Target: putative gamma-glutamylcyclotransferase from Hydrogenedentes bacterium (possibly one domain of it): MNHLVFAYGTLLISGVQEAVLGRAIPGRPDRLRGYRKTTLQDGTDSFPNLAPEADGRVDGRVIEVTQDELNRIDMYEGDLYARHRVTLESGTEAWVYYS
Parent sequence, a 78-residue minibinder: MSRARRALARALREALERGLTARQFVRRLEEDFLEYIDEDDDVDRELLELFRLTLAALIDGDQEGVEEYHRRFEEAVQ

Modelled complex:
């Protein structure tokens, strides 16, 4: 079974995809409404994050991954983020990572 | 060394000495390494491979891998 993931941060980078997934997946552009990009602070580091925002929108890309690849993304994203189910502007249902 | 090579050197040393998460490693290298690496250069291609291997090692908690890829980095840039 394959899964759709909406990427809006470092998972968009082909080098990161190759390290995490073993391959680059260009995906297709899409948009997540009802959220805005924010920053997650972890010590002195800051990372891309999302927060609910009624009129917000976030541009990104949808990539299709296997279950094993999804598990690798979970490991890459780590304990700071969780996987959430969303419906994108296109009507596509996908996973998205934010805290 | 080039900007890309200096960035990878610093990130590898930080990962070895203080530890880094996979996301932190990417953050150190997102702009200074990935945007400046020259894929037509033999040494830089090796460094891009070492970036991928180190990132995978960090995801897997493979500290022996991180140490090995740091040694290979030093050899590649000599």
């Amino acid at each position: 079974m394959n899964h759709l993931v909406f990427a809006y941060g470092t998972l968009l980078i082909s080098g990161v995809q190759e390290a995490v997934l073993g391959r680059a997946i260009p995906g297709r552009p899409d948009r997540l409404r009802g959220y805005r990009k924010t920053t997650l602070q972890d010590g002195t580091d800051s990372f891309p994050n999302l927060a609910p925002e009624a009129d917000g929108r976030v541009d990104g890309r949808v990539i299709e991954v296997t279950q094993d690849e999804l598990n690798r993304i979970d490991m890459y994203e780590g304990d700071l983020y969780a996987r959430h189910r969303v419906t994108l502007e296109s009507g596509t249902e996908a996973w998205v990572y934010y805290s | 060394m080039s900007r890309a090579r200096r960035a990878l050197a610093r990130a590898l040393r930080e990962a070895l000495e203080r530890g880094l998460t996979a996301r932190q490693f990417v953050r150190r290298l997102e702009e200074d390494f990935l945007e400046y690496i020259d894929e037509d250069d033999d040494v830089d291609r090796e460094l891009l491979e070492l970036f991928r291997l180190t990132l995978a090692a960090l995801i897997d908690g493979d500290q022996e891998g991180v140490e090995e890829y740091h040694r290979r980095f030093e050899e590649a840039v000599q």

All structures and binding outcomes here are computed, not measured, so experiments could disagree with them.

### Mutant 1: p.Val26Thr + p.Arg27Glu + p.Arg28Asn + p.Leu34Tyr

Of the two, the parent sequence and this mutant, the better predicted binder is the parent sequence, by a large margin. On binder helix 2, Val26 touches target Thr10, Val16 and Tyr76; Thr26 keeps only Tyr76, adding a hydrogen bond. Glu27 loses Arg27's hydrogen bonds to Ser46, and Asn28 loses Arg28's salt bridge with Asp45. In the following loop, Tyr34 still meets Ile13. Removing positive charge near Asp45 probably hurts, but the four mutations can't be separated.

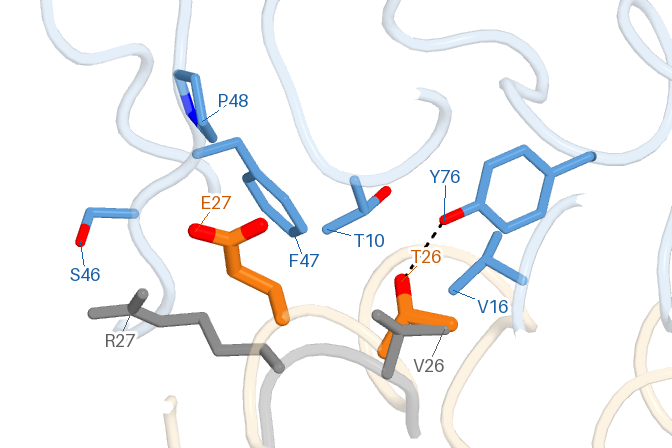
Binder mutations p.Val26Thr and p.Arg27Glu (old side chains gray, new ones orange) near target Thr10, Val16, Ser46, Phe47, Pro48 and Tyr76 (blue). Here and below, any dashes link polar atoms that lie close in one sampled model; the text follows the consensus of the predictions, so the two can differ.

### Mutant 2: p.Arg28Asn + p.Ala56Lys + p.Ile59Val + p.Asp60Thr

If you make these four mutations in the parent sequence, predicted binding goes down a lot. Asn28 again drops the helix 2 salt bridge with Asp45. On helix 3, Thr60 gives up Asp60's salt bridge with Arg72, while Val59 keeps Tyr76 but loses Val20 and Met75. Lys56, like Ala56, makes only slight contact with Ala19. Two lost charge pairs are a plausible cause, though no single mutation is isolated.

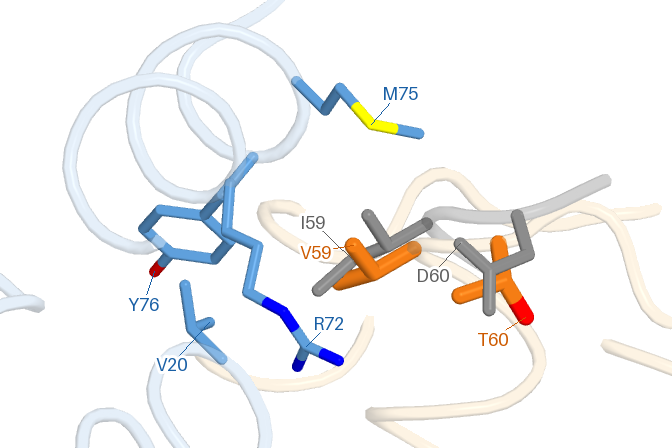
Mutations p.Ile59Val and p.Asp60Thr beside target Val20, Arg72, Met75 and Tyr76.

### Mutant 3: p.Gln24Leu + p.Val26Glu

Entry for this double mutant of the parent sequence. Verdict: a severely impaired binder, as predicted. Both positions are on helix 2. Leu24 still touches Asp45 but can't replace Gln24's hydrogen bond to it. Glu26 stays against the same three residues as Val26: Thr10, Val16 and Tyr76. A negative charge is likely a poor match for a greasy neighbour like Val16. Nearby, Ala22 loses Tyr76, and Arg23 loses Glu77 and Tyr81.

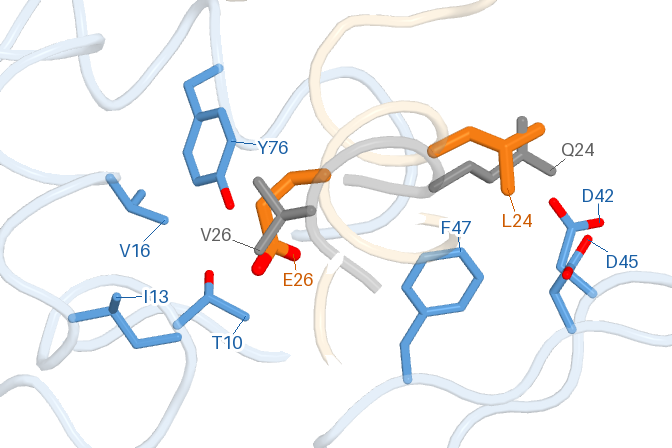
Mutations p.Val26Glu and p.Gln24Leu with target Thr10, Ile13, Val16, Asp42, Asp45, Phe47 and Tyr76.

### Mutant 4: p.Gln24Trp + p.Arg52Tyr

Between the parent sequence and this mutant, the parent sequence is the much better binder by prediction. In the parent, Gln24 on helix 2 hydrogen-bonds to Asp45, and Arg52 on helix 3 forms a salt bridge with Glu18. The mutant's modelled pose is too uncertain to read, so its new contacts explain nothing. Trp24 is far bulkier than Gln and Tyr52 carries no charge; either change could matter.

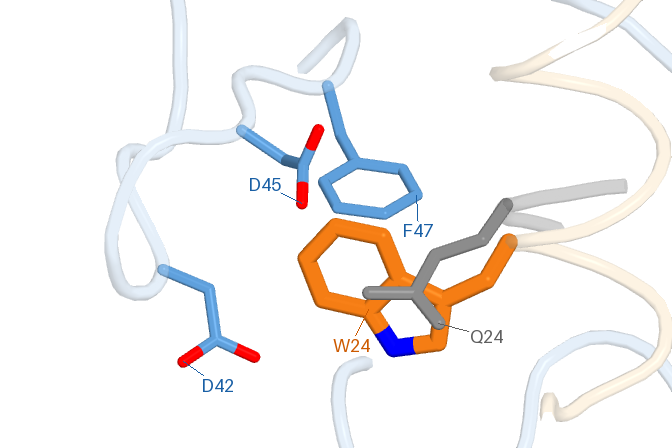
Mutation p.Gln24Trp near target Asp42, Asp45 and Phe47.

### Mutant 5: p.Val26Ile + p.Arg27Tyr

Make this pair of helix 2 mutations in the parent sequence, and predicted binding drops sharply. Ile26 touches the same Thr10, Val16 and Tyr76 as Val26. Tyr27 keeps a hydrogen bond to Ser46 and gains contact with Asp45 and Ser46 alongside Phe47, but loses Arg27's hydrogen bond to the Ser46 backbone. Farther off, Arg23 loses Glu77, Glu30 loses Ile13 and Phe51 loses Gly15. Those losses fit the result, but don't show which mutation is responsible.

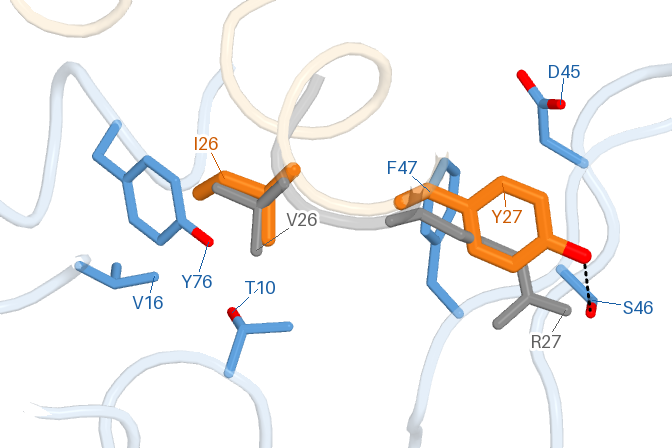
Mutations p.Arg27Tyr and p.Val26Ile with target Thr10, Val16, Asp45, Ser46, Phe47 and Tyr76.

### Mutant 6: p.Ala22Gly + p.Arg52Tyr

Entry for this double mutant of the parent sequence. Verdict: predicted to be a much impaired binder. Ala22, on helix 2, rests against Tyr76; Gly22 has no side chain to do that and hardly reaches it. On helix 3, Tyr52 swaps Arg52's salt bridge with Glu18 for contact with Gly15, Glu18 and Ala19, while Leu55 loses Val16. The smaller residue at 22 may leave a gap against Tyr76, but the blame can't be divided.

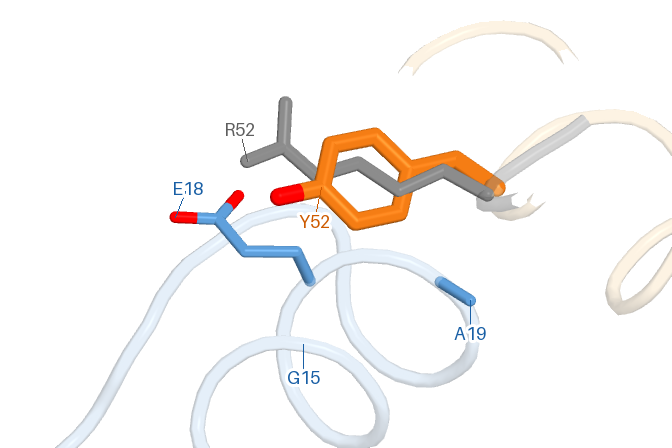
Mutation p.Arg52Tyr against target Gly15, Glu18 and Ala19.

### Mutant 7: p.Gln24Leu + p.Leu34Met + p.Arg52Leu + p.Ala56Gly

Of the two, the parent sequence is the better predicted binder, and the gap to this mutant is large. The parent has Gln24 bonded to Asp45, Leu34 in the loop against Ile13, Arg52 paired with Glu18, and Ala56 on helix 3 just grazing Ala19 and Arg72. The mutant has no dependable modelled pose. Leu at 24 and 52 gives up polar partners, which may contribute, but the contacts can't settle it.

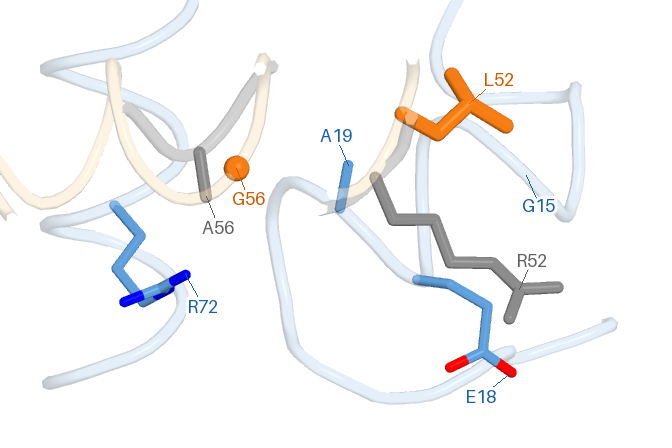
Mutations p.Arg52Leu and p.Ala56Gly near target Gly15, Glu18, Ala19 and Arg72.

### Mutant 8: p.Arg5Glu + p.Leu48Tyr + p.Ile59Val + p.Glu67Arg

If you make these four mutations, predicted binding goes up. Leu48, on helix 3, has no steady target contact; Tyr48 touches Gly15 and hydrogen-bonds to its backbone. Val59 loses Val20 but keeps Met75 and Tyr76, and Leu55 gains Tyr76. Positions 5 (helix 1) and 67 (helix 4) touch nothing on the target before or after. Tyr48's new contact is the likeliest help, though it isn't tested alone. All four mutations carry forward into the parent sequence.

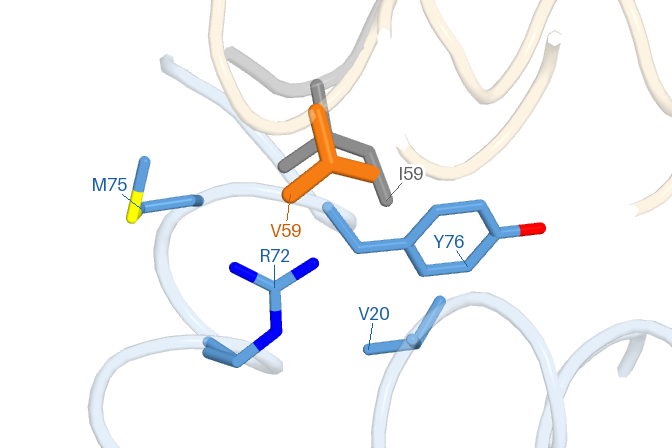
Mutation p.Ile59Val beside target Val20, Arg72, Met75 and Tyr76.

### Mutant 9: p.Arg23Tyr + p.Val26Phe + p.Phe51Asn + p.Leu55Tyr

Entry for this quadruple mutant of the new parent sequence. Verdict: strongly impaired binder, by prediction. On helix 2, the parent's Arg23 spans Phe47, Tyr76, Glu77 and Tyr81, and Val26 sits by Thr10, Val16 and Tyr76. On helix 3, Phe51 meets Gly15, and Leu55 meets Val16, Ala19 and Tyr76. The mutant's pose can't be trusted, so its contacts are unknown. Larger side chains at 26 and 55 may simply not fit.

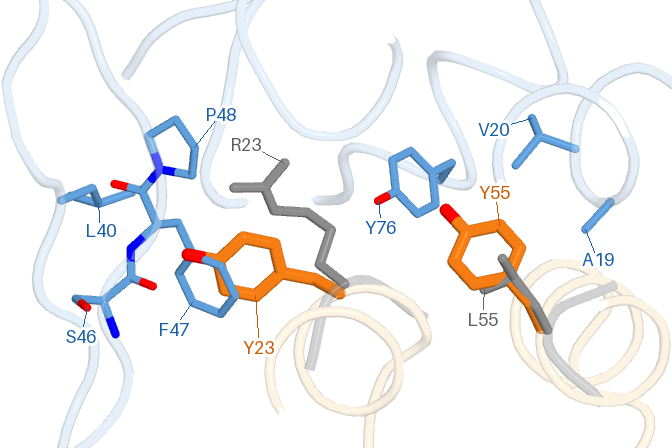
Mutations p.Arg23Tyr and p.Leu55Tyr, laid onto the earlier design's pose, near target Ala19, Val20, Leu40, Ser46, Phe47, Pro48 and Tyr76.

### Mutant 10: p.Glu30Arg + p.Phe51Ala

Of the two, the parent sequence and this mutant, the parent sequence is the better binder in the prediction, by a clear but not extreme margin. Glu30, at the helix 2 end of the interface, touches Ile13; Arg30 has no steady contact. Phe51 on helix 3 covers Gly15; Ala51 doesn't reach it. Arg23, Arg27 and Leu55 each lose a contact too. Shrinking Phe to Ala probably costs nonpolar surface, but the two mutations arrive together.

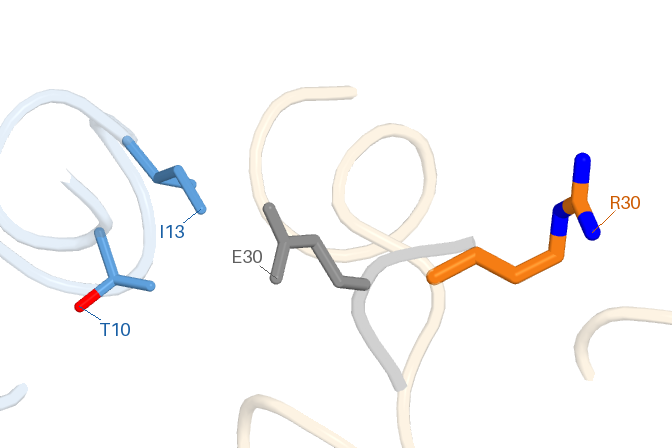
Mutation p.Glu30Arg near target Thr10 and Ile13.

### Mutant 11: p.Ala22Phe + p.Tyr48Phe

Make these two mutations in the parent sequence, and predicted binding falls steeply. Phe22 still touches Tyr76. Phe48 still touches Gly15 but, without a hydroxyl, loses Tyr48's hydrogen bond to the Gly15 backbone. Arg23 shifts: it gains a salt bridge with Asp79 and a hydrogen bond to the Tyr76 backbone, but loses its contacts with the Tyr76 and Tyr81 side chains. Phe22's extra bulk may be what displaces it.

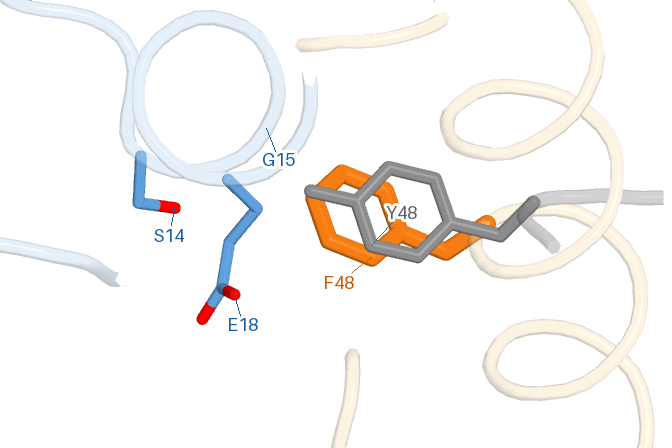
Mutation p.Tyr48Phe with target Ser14, Gly15 and Glu18.

### Mutant 12: p.Ala9Gly + p.Arg52Ile

Entry for this double mutant of the parent sequence. Verdict: improved binder, as predicted. Arg52 on helix 3 contacts and salt-bridges Glu18. Ile52 gives up that charge pair but touches Gly15 and Ala19 as well as Glu18. Position 9, on helix 1, has no steady target contact either way. The likely gain is a nonpolar side chain against small neighbours, although Leu55 loses Tyr76 and p.Arg52Ile isn't tested alone. Both mutations carry forward.

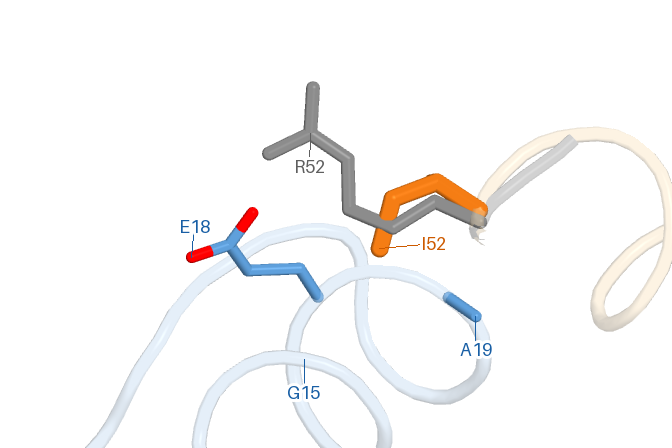
Mutation p.Arg52Ile against target Gly15, Glu18 and Ala19.

### Mutant 13: p.Glu30Asp + p.Tyr48Phe + p.Val59Ala + p.Asp60Asn

Of the two, the parent sequence is again the far better binder, going by the prediction. In it, Glu30 touches Ile13, Tyr48 now makes only light contact with Ser14, Gly15 and Glu18, Val59 covers Met75 and Tyr76, and Asp60 pairs with Arg72. No reliable pose comes out for the mutant. Asn60 lacks the negative charge that pairs with Arg72, one plausible cost among four changes.

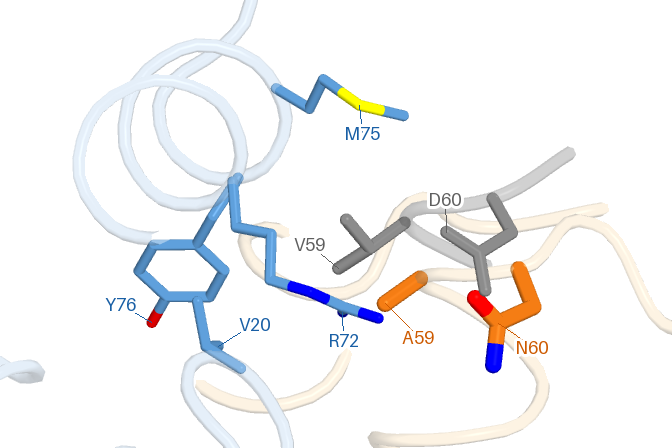
Mutations p.Val59Ala and p.Asp60Asn near target Val20, Arg72, Met75 and Tyr76.

### Mutant 14: p.Ala56Arg + p.His70Leu

If you make these two mutations in the parent sequence, predicted binding stays about where it is. On helix 3, Ala56 barely meets the target; Arg56 hydrogen-bonds to the backbone of Glu18 and Ala19, but also brings its positive charge close to Arg72. Those effects may offset each other. Position 70, on helix 4, has no steady target contact with either residue. The parent sequence stays unchanged.

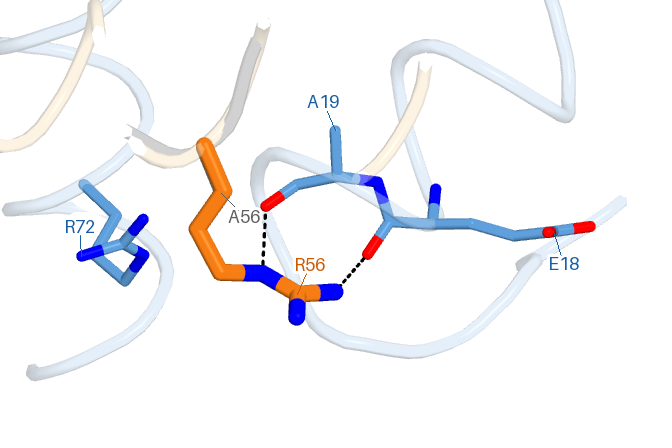
Mutation p.Ala56Arg near target Glu18, Ala19 and Arg72.

### Mutant 15: p.Ala22Thr + p.Gln24Ile + p.Phe51Tyr + p.Val59Ile

Entry for this quadruple mutant of the parent sequence. Verdict: heavily impaired binder, in the model's estimate. Several contacts look healthy: Thr22 keeps Tyr76 and hydrogen-bonds to its backbone, Tyr51 keeps Gly15, and Ile59 adds Val20 to Met75 and Tyr76. But Ile24 loses Gln24's hydrogen bond to Asp45, and Arg23 loses Tyr76. A nonpolar residue facing charged Asp45 is a plausible weakness, but perhaps not the whole story.

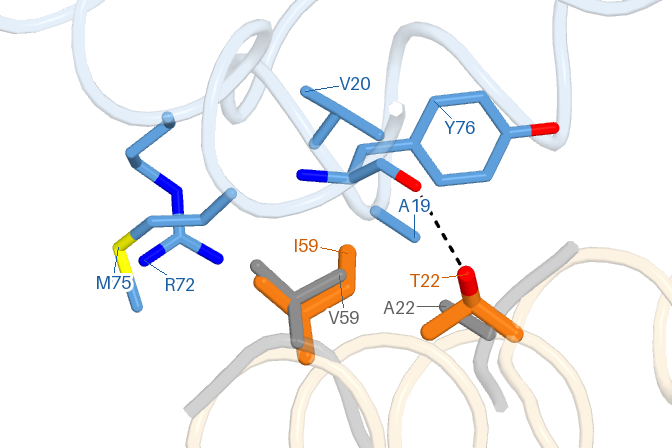
Mutations p.Val59Ile and p.Ala22Thr with target Ala19, Val20, Arg72, Met75 and Tyr76.

### Mutant 16: p.Arg23Leu + p.Val26Pro + p.Tyr48Leu + p.Leu55Val

Of the two, the parent sequence and this mutant, the better predicted binder is the parent sequence, by a wide margin. Its Arg23 reaches Phe47, Tyr76, Glu77, Leu80 and Tyr81 and hydrogen-bonds to the Glu77 backbone; Val26 and Leu55 both meet Val16, and Tyr48 lightly touches Gly15. The mutant's pose is unreliable. Proline disfavors the middle of a helix, so Pro26 may disturb helix 2 itself.

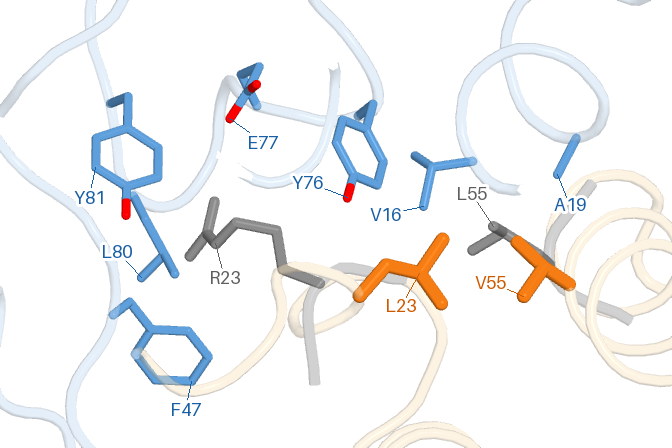
Mutations p.Arg23Leu and p.Leu55Val near target Val16, Ala19, Phe47, Tyr76, Glu77, Leu80 and Tyr81.

### Mutant 17: p.Asp38Glu + p.Ala56Arg

Make these two mutations in the parent sequence, and predicted binding goes down greatly. Asp38 is in a loop without steady target contact, and Ala56 only grazes Ala19 and Arg72. The mutant has no pose worth interpreting. Arg56 is roughly neutral when paired with p.His70Leu, so it need not be ruinous by itself, and Asp to Glu keeps the charge. The contacts leave this drop unexplained.

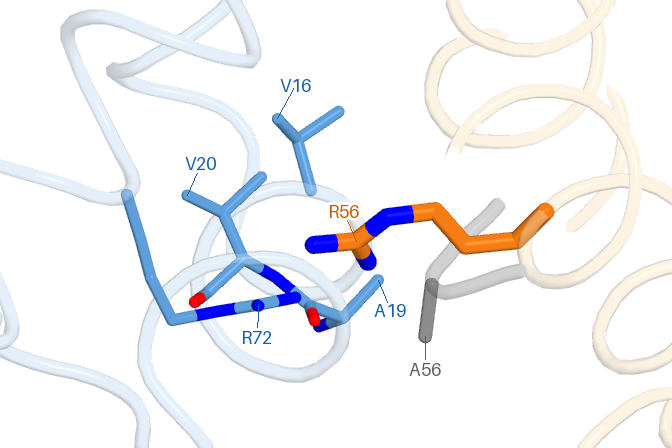
Mutation p.Ala56Arg, laid onto the earlier design's pose, near target Val16, Ala19, Val20 and Arg72.

### Mutant 18: p.Tyr48Thr + p.Ile52Tyr + p.Leu55Tyr + p.Asp60Tyr

Entry for this helix 3 quadruple mutant of the parent sequence. Verdict: predicted to be a badly impaired binder. The parent's Ile52 touches Gly15, Glu18 and Ala19, Leu55 touches Val16 and Ala19, and Asp60 pairs with Arg72; Tyr48 contributes lightly. The mutant's pose is too doubtful to show what replaces them. Tyr60 can't carry Asp60's charge, and that probably costs something, alongside three other changes.

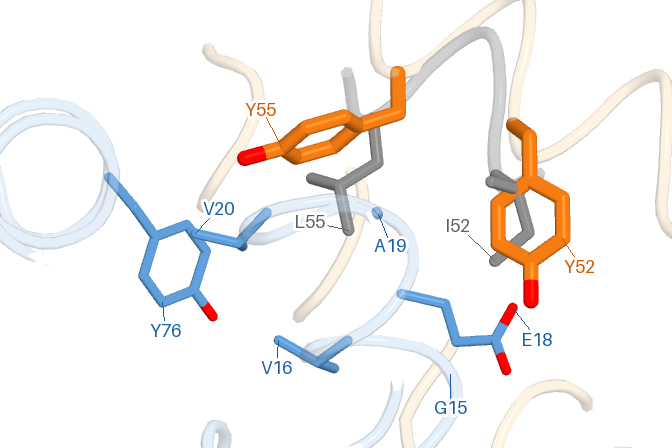
Mutations p.Leu55Tyr and p.Ile52Tyr near target Gly15, Val16, Glu18, Ala19, Val20 and Tyr76.

### Where this ends up

The best predicted binder is the parent sequence as it stands after p.Ala9Gly + p.Arg52Ile, which also carries p.Arg5Glu, p.Leu48Tyr, p.Ile59Val and p.Glu67Arg: MSRAERALGRALREALERGLTARQFVRRLEEDFLEYIDEDDDVDRELYELFILTLAALVDGDQEGVREYHRRFEEAVQ

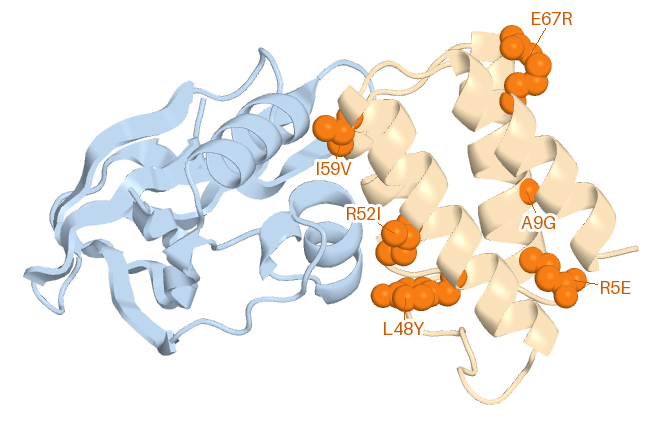
The whole final complex, with the target pale blue, the binder pale orange and the side chains that differ from the start shown as orange spheres.

### What this target wants from a binder

The predictions favor two binder helices with different jobs. On helix 2, keep polar or positive side chains facing the target's Asp45 and Ser46: Gln24, Arg27 and Arg28. Arg23 reaches across Phe47, Tyr76 and Glu77 to Tyr81. Between them, small Ala22 and Val26 suit Tyr76 and Val16. Every replacement tried at these positions sits in a mutant predicted to be far worse, though always with company.

On helix 3, the predictions favor nonpolar side chains at 51, 52, 55 and 59, against Gly15, Val16, Ala19, Met75 and Tyr76, then a negative one at 60 for Arg72. Ile52 appears in an improved mutant; Tyr52 and Leu52 appear only in poor ones, but with other mutations. Val59 occurs in both good and bad combinations, so it looks tolerated rather than decisive. Tyr48 arrives with an improvement, and its later replacements all sit in poor mutants. Position 56 seems to offer little.

What to avoid, with that same doubt: losing charge at 28 or 60, nonpolar residues at 24, charge or proline at 26, and Tyr at 55. Good-looking contacts alone aren't enough, since several mutants keep most of theirs and are still predicted to bind much worse. Testing these mutations singly would show which ones matter.